# Fitting a helical minibinder to a four-helix bundle protein

A phenylalanine on the target, a four-helix bundle protein from Bacteroidota, sits where two helices of a 71-residue minibinder meet its surface. Around that ring lie isoleucines, another phenylalanine and a rim of lysines.

Target sequence: MKENVILKKTFDFSLNVIKYCELLHGQKKFVISNQLLRSGTSIGANTREAQNSESKNDFIHKFKIAAKEIEETNYWLLLCQHSESYPNCEDLIQN

Starting binder: MSSDDEFSEEQVRRLARRGRARFALIRYLIRRFEEIAAETPSDEEFRRRAERLLRGVRRSRVFRRLLRALR

The ring belongs to target Phe59. Each mutant below is made from, and compared with, the best design so far, called the incumbent. All structures and binding effects here come from computation, not experiment.

## Arginine 20 to methionine

Q: What follows from changing arginine 20 to methionine in binder helix 1?

A: The mutation is predicted to be neutral, so the incumbent stays. Arg20 has no lasting target contact, and methionine only grazes target Asn74. Binder Arg22 gains contact with target Asn95, to no evident benefit.

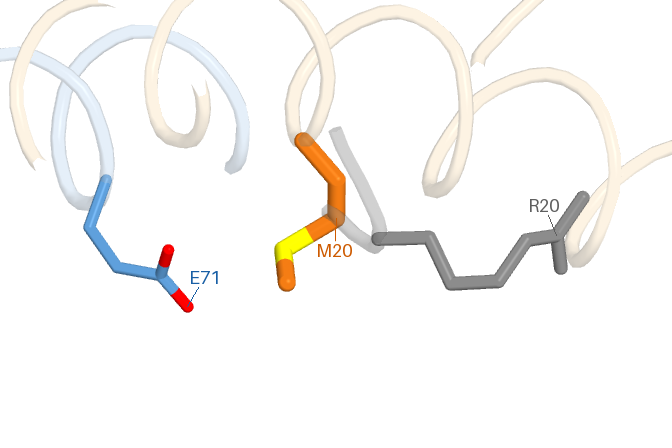
Arginine 20 to methionine near target Glu71, with the old binder overlaid on the new pose (old side chain gray, new orange, target blue). Dashes in these pictures mark polar contacts in a single prediction; the discussion ignores those that don't recur across predictions.

## Alanine 37 to valine

Q: How does alanine 37 to valine, in binder helix 1, fare?

A: It is predicted to be strongly deleterious and is dropped. Ala37 rests against target Lys56 and hydrogen-bonds to it through the backbone, whereas the mutant cannot be placed reliably. A branched side chain may crowd this close approach.

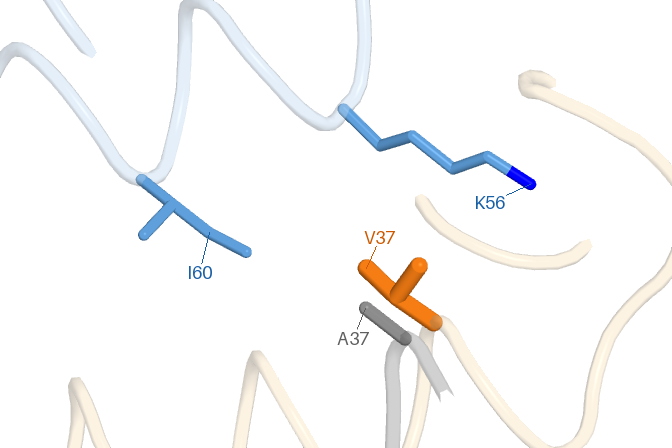
Alanine 37 to valine, with target Lys56 and Ile60.

## Valine 12 to phenylalanine and isoleucine 30 to valine

Q: What if binder helix 1 takes both valine 12 to phenylalanine and isoleucine 30 to valine?

A: Predicted affinity falls, and neither is kept. Position 12 loses a glancing contact with target Glu90, while Val30 still meets target Phe63 and Lys64. The binder shifts, and its Glu34 and Ala37 stop packing against target Ile60 and Lys56, respectively. Either mutation could be responsible.

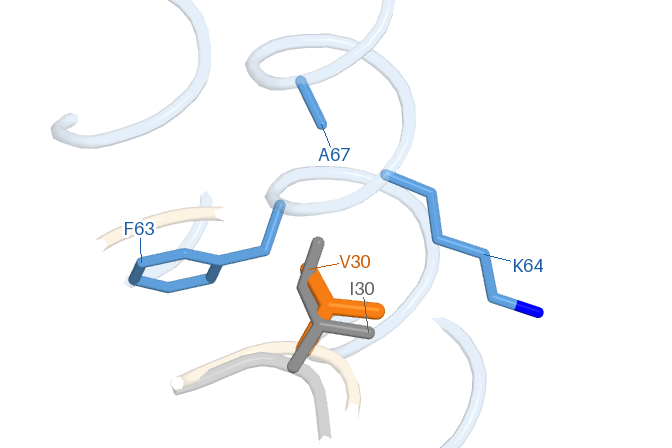
Isoleucine 30 to valine, with target Phe63, Lys64 and Ala67.

## Glutamate 6 to aspartate and glutamate 34 to aspartate

Q: What comes of glutamate 6 to aspartate in a binder loop, plus glutamate 34 to aspartate in helix 1?

A: The pair is predicted to impair binding severely and is discarded. No dependable complex emerges. Glu6 has no regular partner, but Glu34 lies against target Ile60 and forms a salt bridge with target Lys64. Shorter reach at position 34 is the likelier cause, though it is not tested alone.

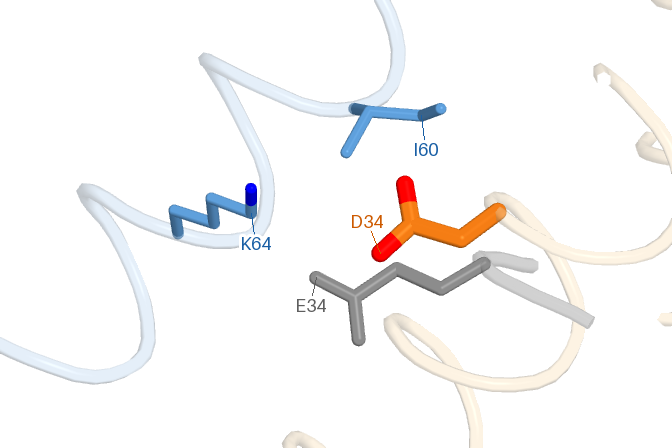
Glutamate 34 to aspartate, with target Ile60 and Lys64.

## Alanine 50 to tryptophan

Q: What does alanine 50 to tryptophan do in binder helix 2?

A: The mutant is predicted to bind far more weakly, and the incumbent stands. The Ala50 methyl sits against target Phe59. With tryptophan there is no convincing bound arrangement, probably because its large rings lack room.

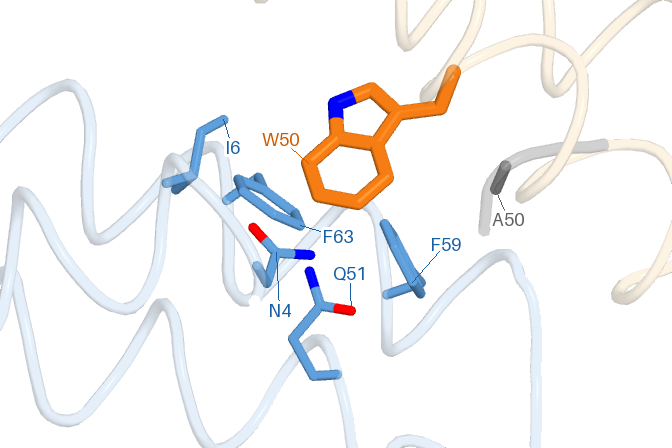
Alanine 50 to tryptophan, with target Ile6, Gln51, Phe59 and Phe63.

## Leucine 15 to valine and phenylalanine 46 to aspartate

Q: How does the binder respond to leucine 15 to valine in helix 1 and phenylalanine 46 to aspartate in helix 2?

A: Predicted affinity falls sharply, so both are dropped. Leu15 has no persistent contact in this incumbent, while Phe46 covers target Lys56, Phe59 and Ile60. The mutant's placement is uncertain, plausibly because a charge suits that greasy patch poorly, although Val15 may contribute.

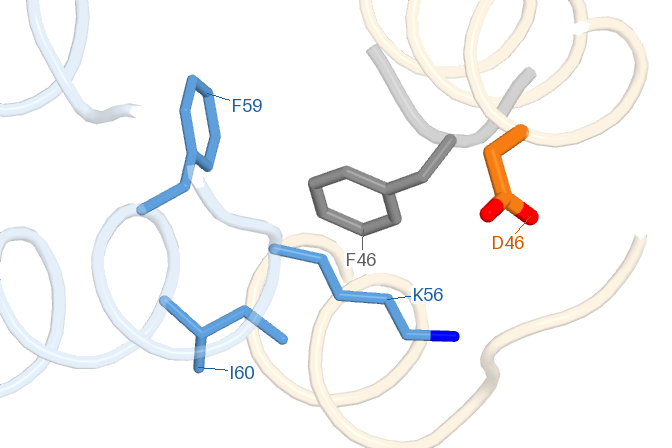
Phenylalanine 46 to aspartate, overlaid on the earlier pose, with target Lys56, Phe59 and Ile60.

## Leucine 70 to phenylalanine

Q: What is the effect of leucine 70 to phenylalanine in binder helix 3?

A: Predicted binding is essentially unchanged, and leucine stays. Leu70 leans on target Lys9, while phenylalanine finds no stable partner, suggesting that this contact is dispensable.

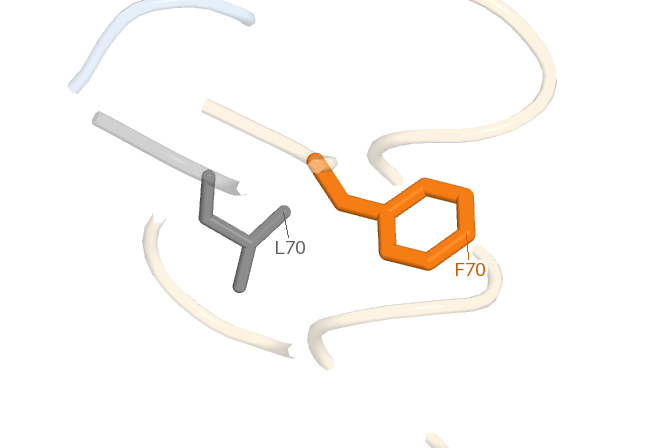
Leucine 70 to phenylalanine, with the old binder overlaid on the new pose.

## Leucine 25 to asparagine

Q: What happens with leucine 25 to asparagine in binder helix 1?

A: It is predicted to be deleterious and is not kept. Both side chains touch target Ile6, but a polar amide is probably a poorer partner for that hydrocarbon. Binder Ala37 also loses its packing against target Lys56.

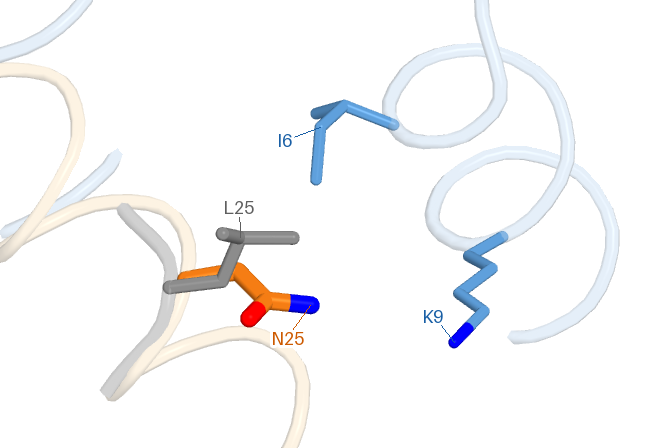
Leucine 25 to asparagine, with target Ile6 and Lys9.

## Arginine 47 to valine

Q: How does arginine 47 to valine, in binder helix 2, compare?

A: It is predicted to be neutral, leaving the incumbent in place. Arg47 contacts target Phe59 and hydrogen-bonds to the target backbone at Gln51 and Ser53, whereas valine merely brushes target Ser53 and Glu54. Those bonds may add little because water can replace them. Binder Ala37 again loses its packing, here without apparent cost.

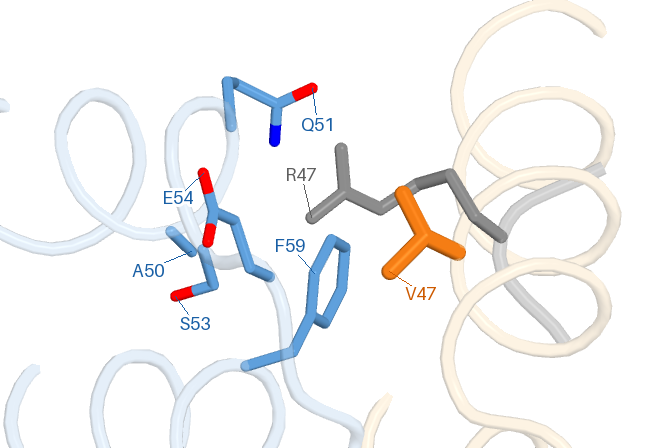
Arginine 47 to valine, with target Gln51, Ser53, Glu54 and Phe59.

## Leucine 54 to glutamine

Q: What follows from leucine 54 to glutamine in binder helix 2?

A: The mutation is predicted to improve binding, and this mutant becomes the incumbent. Leu54 nestles among target Asn4, Ile6, Phe59 and Phe63. Glutamine gives up Phe59, keeps the others and hydrogen-bonds to target Gln51, so its amide seems suited to this partly polar spot. Elsewhere, binder Arg22 and Leu67 pick up target Ile70 and Lys9, respectively, while binder Arg47 leaves Phe59.

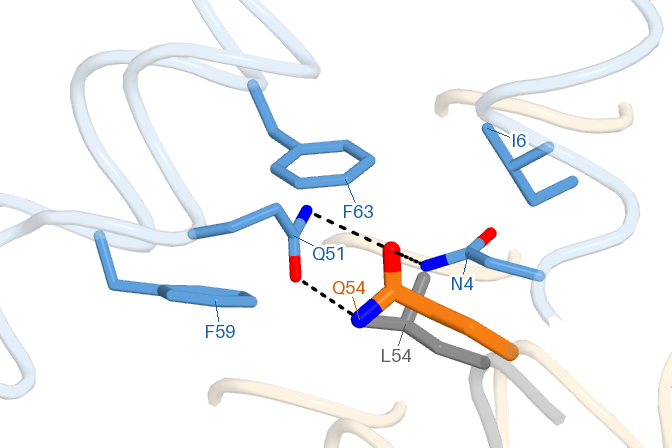
Leucine 54 to glutamine, with target Asn4, Ile6, Gln51, Phe59 and Phe63.

## Arginine 64 to glutamine

Q: What does arginine 64 to glutamine do in binder helix 3?

A: Predicted affinity holds about level, and the mutation is not adopted. Neither side chain consistently engages the target. Binder Arg55 gains contact with target Lys2, while binder Leu67 loses target Lys9.

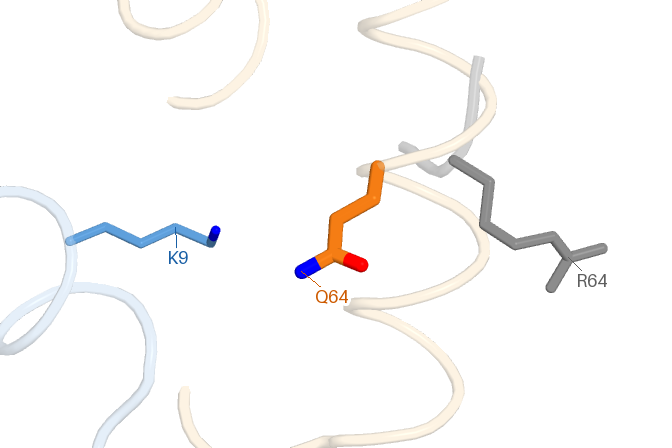
Arginine 64 to glutamine, with target Lys9.

## Alanine 24 to asparagine and arginine 71 to glutamine

Q: What if alanine 24 to asparagine in helix 1 accompanies arginine 71 to glutamine at the binder's end?

A: The pair is predicted to be beneficial, and both are carried forward. Position 24 has no settled target contact before or after, and position 71 trades a faint touch on target Gln94 for one on target Lys9. Binder Arg55 gains a hydrogen bond to the backbone of target Lys2. That may help, but neither mutation can be credited individually.

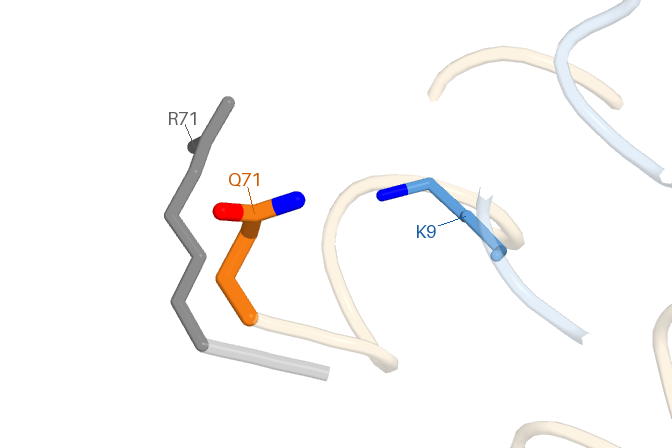
Arginine 71 to glutamine near target Lys9, with the old binder overlaid on the new pose.

## Alanine 69 to arginine

Q: How does alanine 69 to arginine, in binder helix 3, fare?

A: The mutant is predicted to bind more weakly and is set aside. Neither residue holds a target contact, so the effect looks indirect. Binder Gln54 loses a backbone hydrogen bond with target Val5, and binder Leu67 and Leu70 leave target Lys9. New helix 1 contacts with target Lys9, Phe13 and Leu77 apparently fail to compensate.

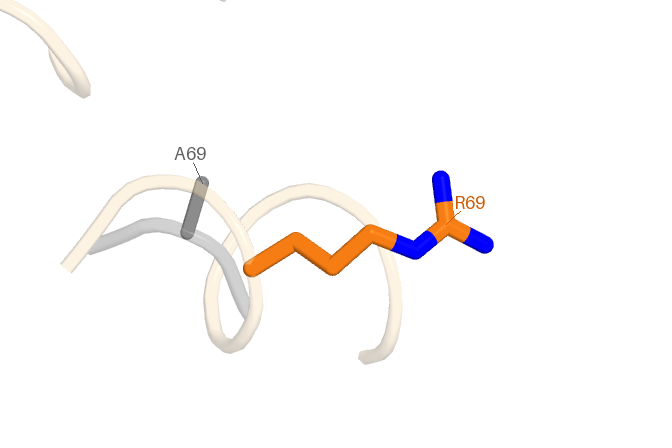
Alanine 69 to arginine on the binder.

## Isoleucine 30 to valine

Q: What does isoleucine 30 to valine do alone in binder helix 1?

A: It is predicted to impair binding greatly, so isoleucine stays. Both residues meet target Phe63 and Lys64, so the contacts do not explain the size of the loss. Valine, one carbon smaller, may fill the space less snugly, which could also underlie the milder decline of the earlier double mutant carrying it.

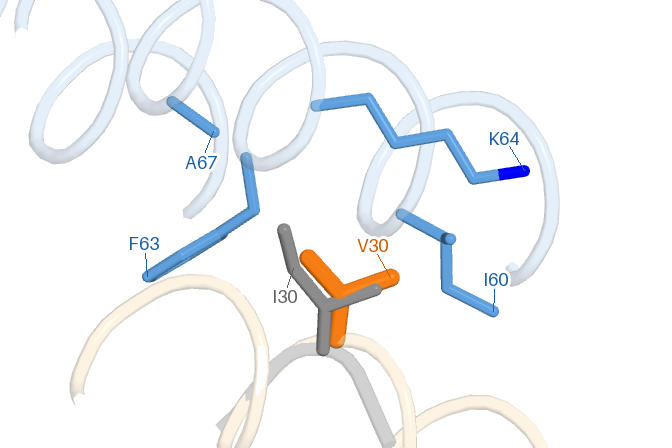
Isoleucine 30 to valine, with target Ile60, Phe63, Lys64 and Ala67.

## Leucine 29 to proline

Q: What is the effect of leucine 29 to proline in binder helix 1?

A: Predicted affinity falls steeply, and the incumbent remains. Leu29 presses against target Ile6, but the mutant finds no credible binding position. Proline lacks a backbone amide hydrogen and probably disrupts the helix.

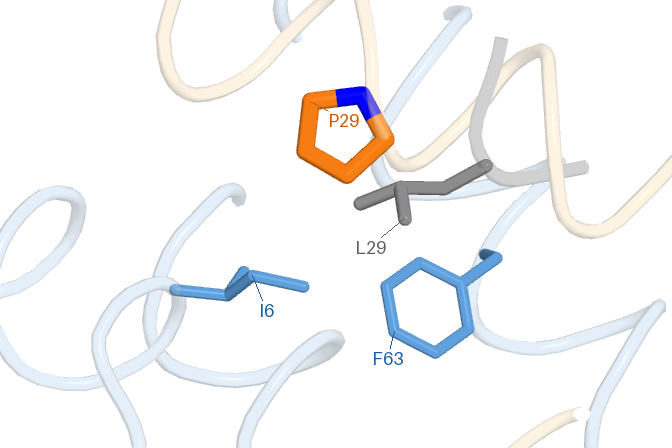
Leucine 29 to proline, with target Ile6 and Phe63.

## Alanine 50 to glycine and arginine 55 to glutamine

Q: What comes of alanine 50 to glycine with arginine 55 to glutamine, both in binder helix 2?

A: Together they are predicted to be highly deleterious, and neither is kept. Ala50 touches target Phe59 and Arg55 bonds to the backbone of target Lys2, whereas the mutant gives no trustworthy complex. Glycine may leave a gap and loosen the helix, and glutamine may miss that bond, but the effects cannot be separated.

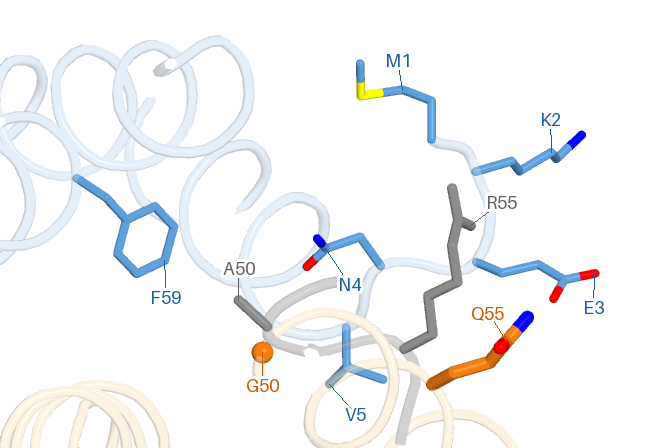
Alanine 50 to glycine and arginine 55 to glutamine, with target Lys2, Asn4, Val5 and Phe59.

## The resulting design

The best design combines leucine 54 to glutamine, alanine 24 to asparagine and arginine 71 to glutamine. It is predicted to bind far more tightly than the starting binder, with a confidently modelled interface.

Final binder: MSSDDEFSEEQVRRLARRGRARFNLIRYLIRRFEEIAAETPSDEEFRRRAERLQRGVRRSRVFRRLLRALQ

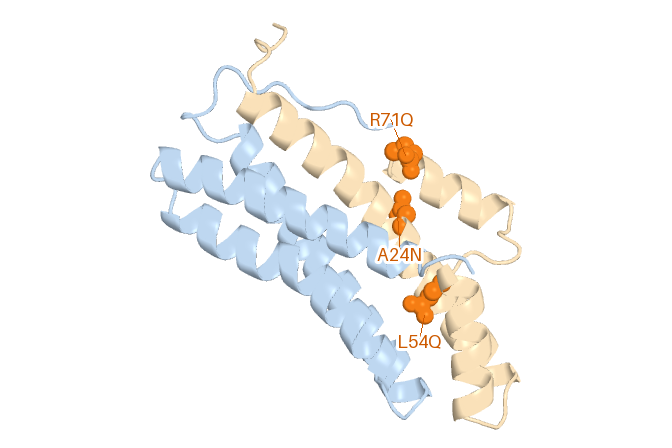
The final complex, with the target pale blue, the binder pale orange and the mutated side chains as orange spheres.

## What this target wants

The predictions favor a close hydrophobic fit over target Ile6, Phe59, Ile60 and Phe63. On the binder, that means aliphatic side chains at 25, 26 and 29, isoleucine at 30, aromatic rings at 33 and 46, and small alanines at 37 and 50. Around this core they favor Gln54, which both packs and hydrogen-bonds, and probably Glu34 reaching target Lys64. Support for binder Ile26 and Phe33 comes only from contacts, and Glu34 and Phe46 are tested only in double mutants.

The predictions argue against bulk at binder positions 37 and 50, valine at 30, a polar amide at 25, proline at 29 and arginine at 69. Positions 20, 47, 64 and 70 tolerate the substitutions tried, with no predicted gain.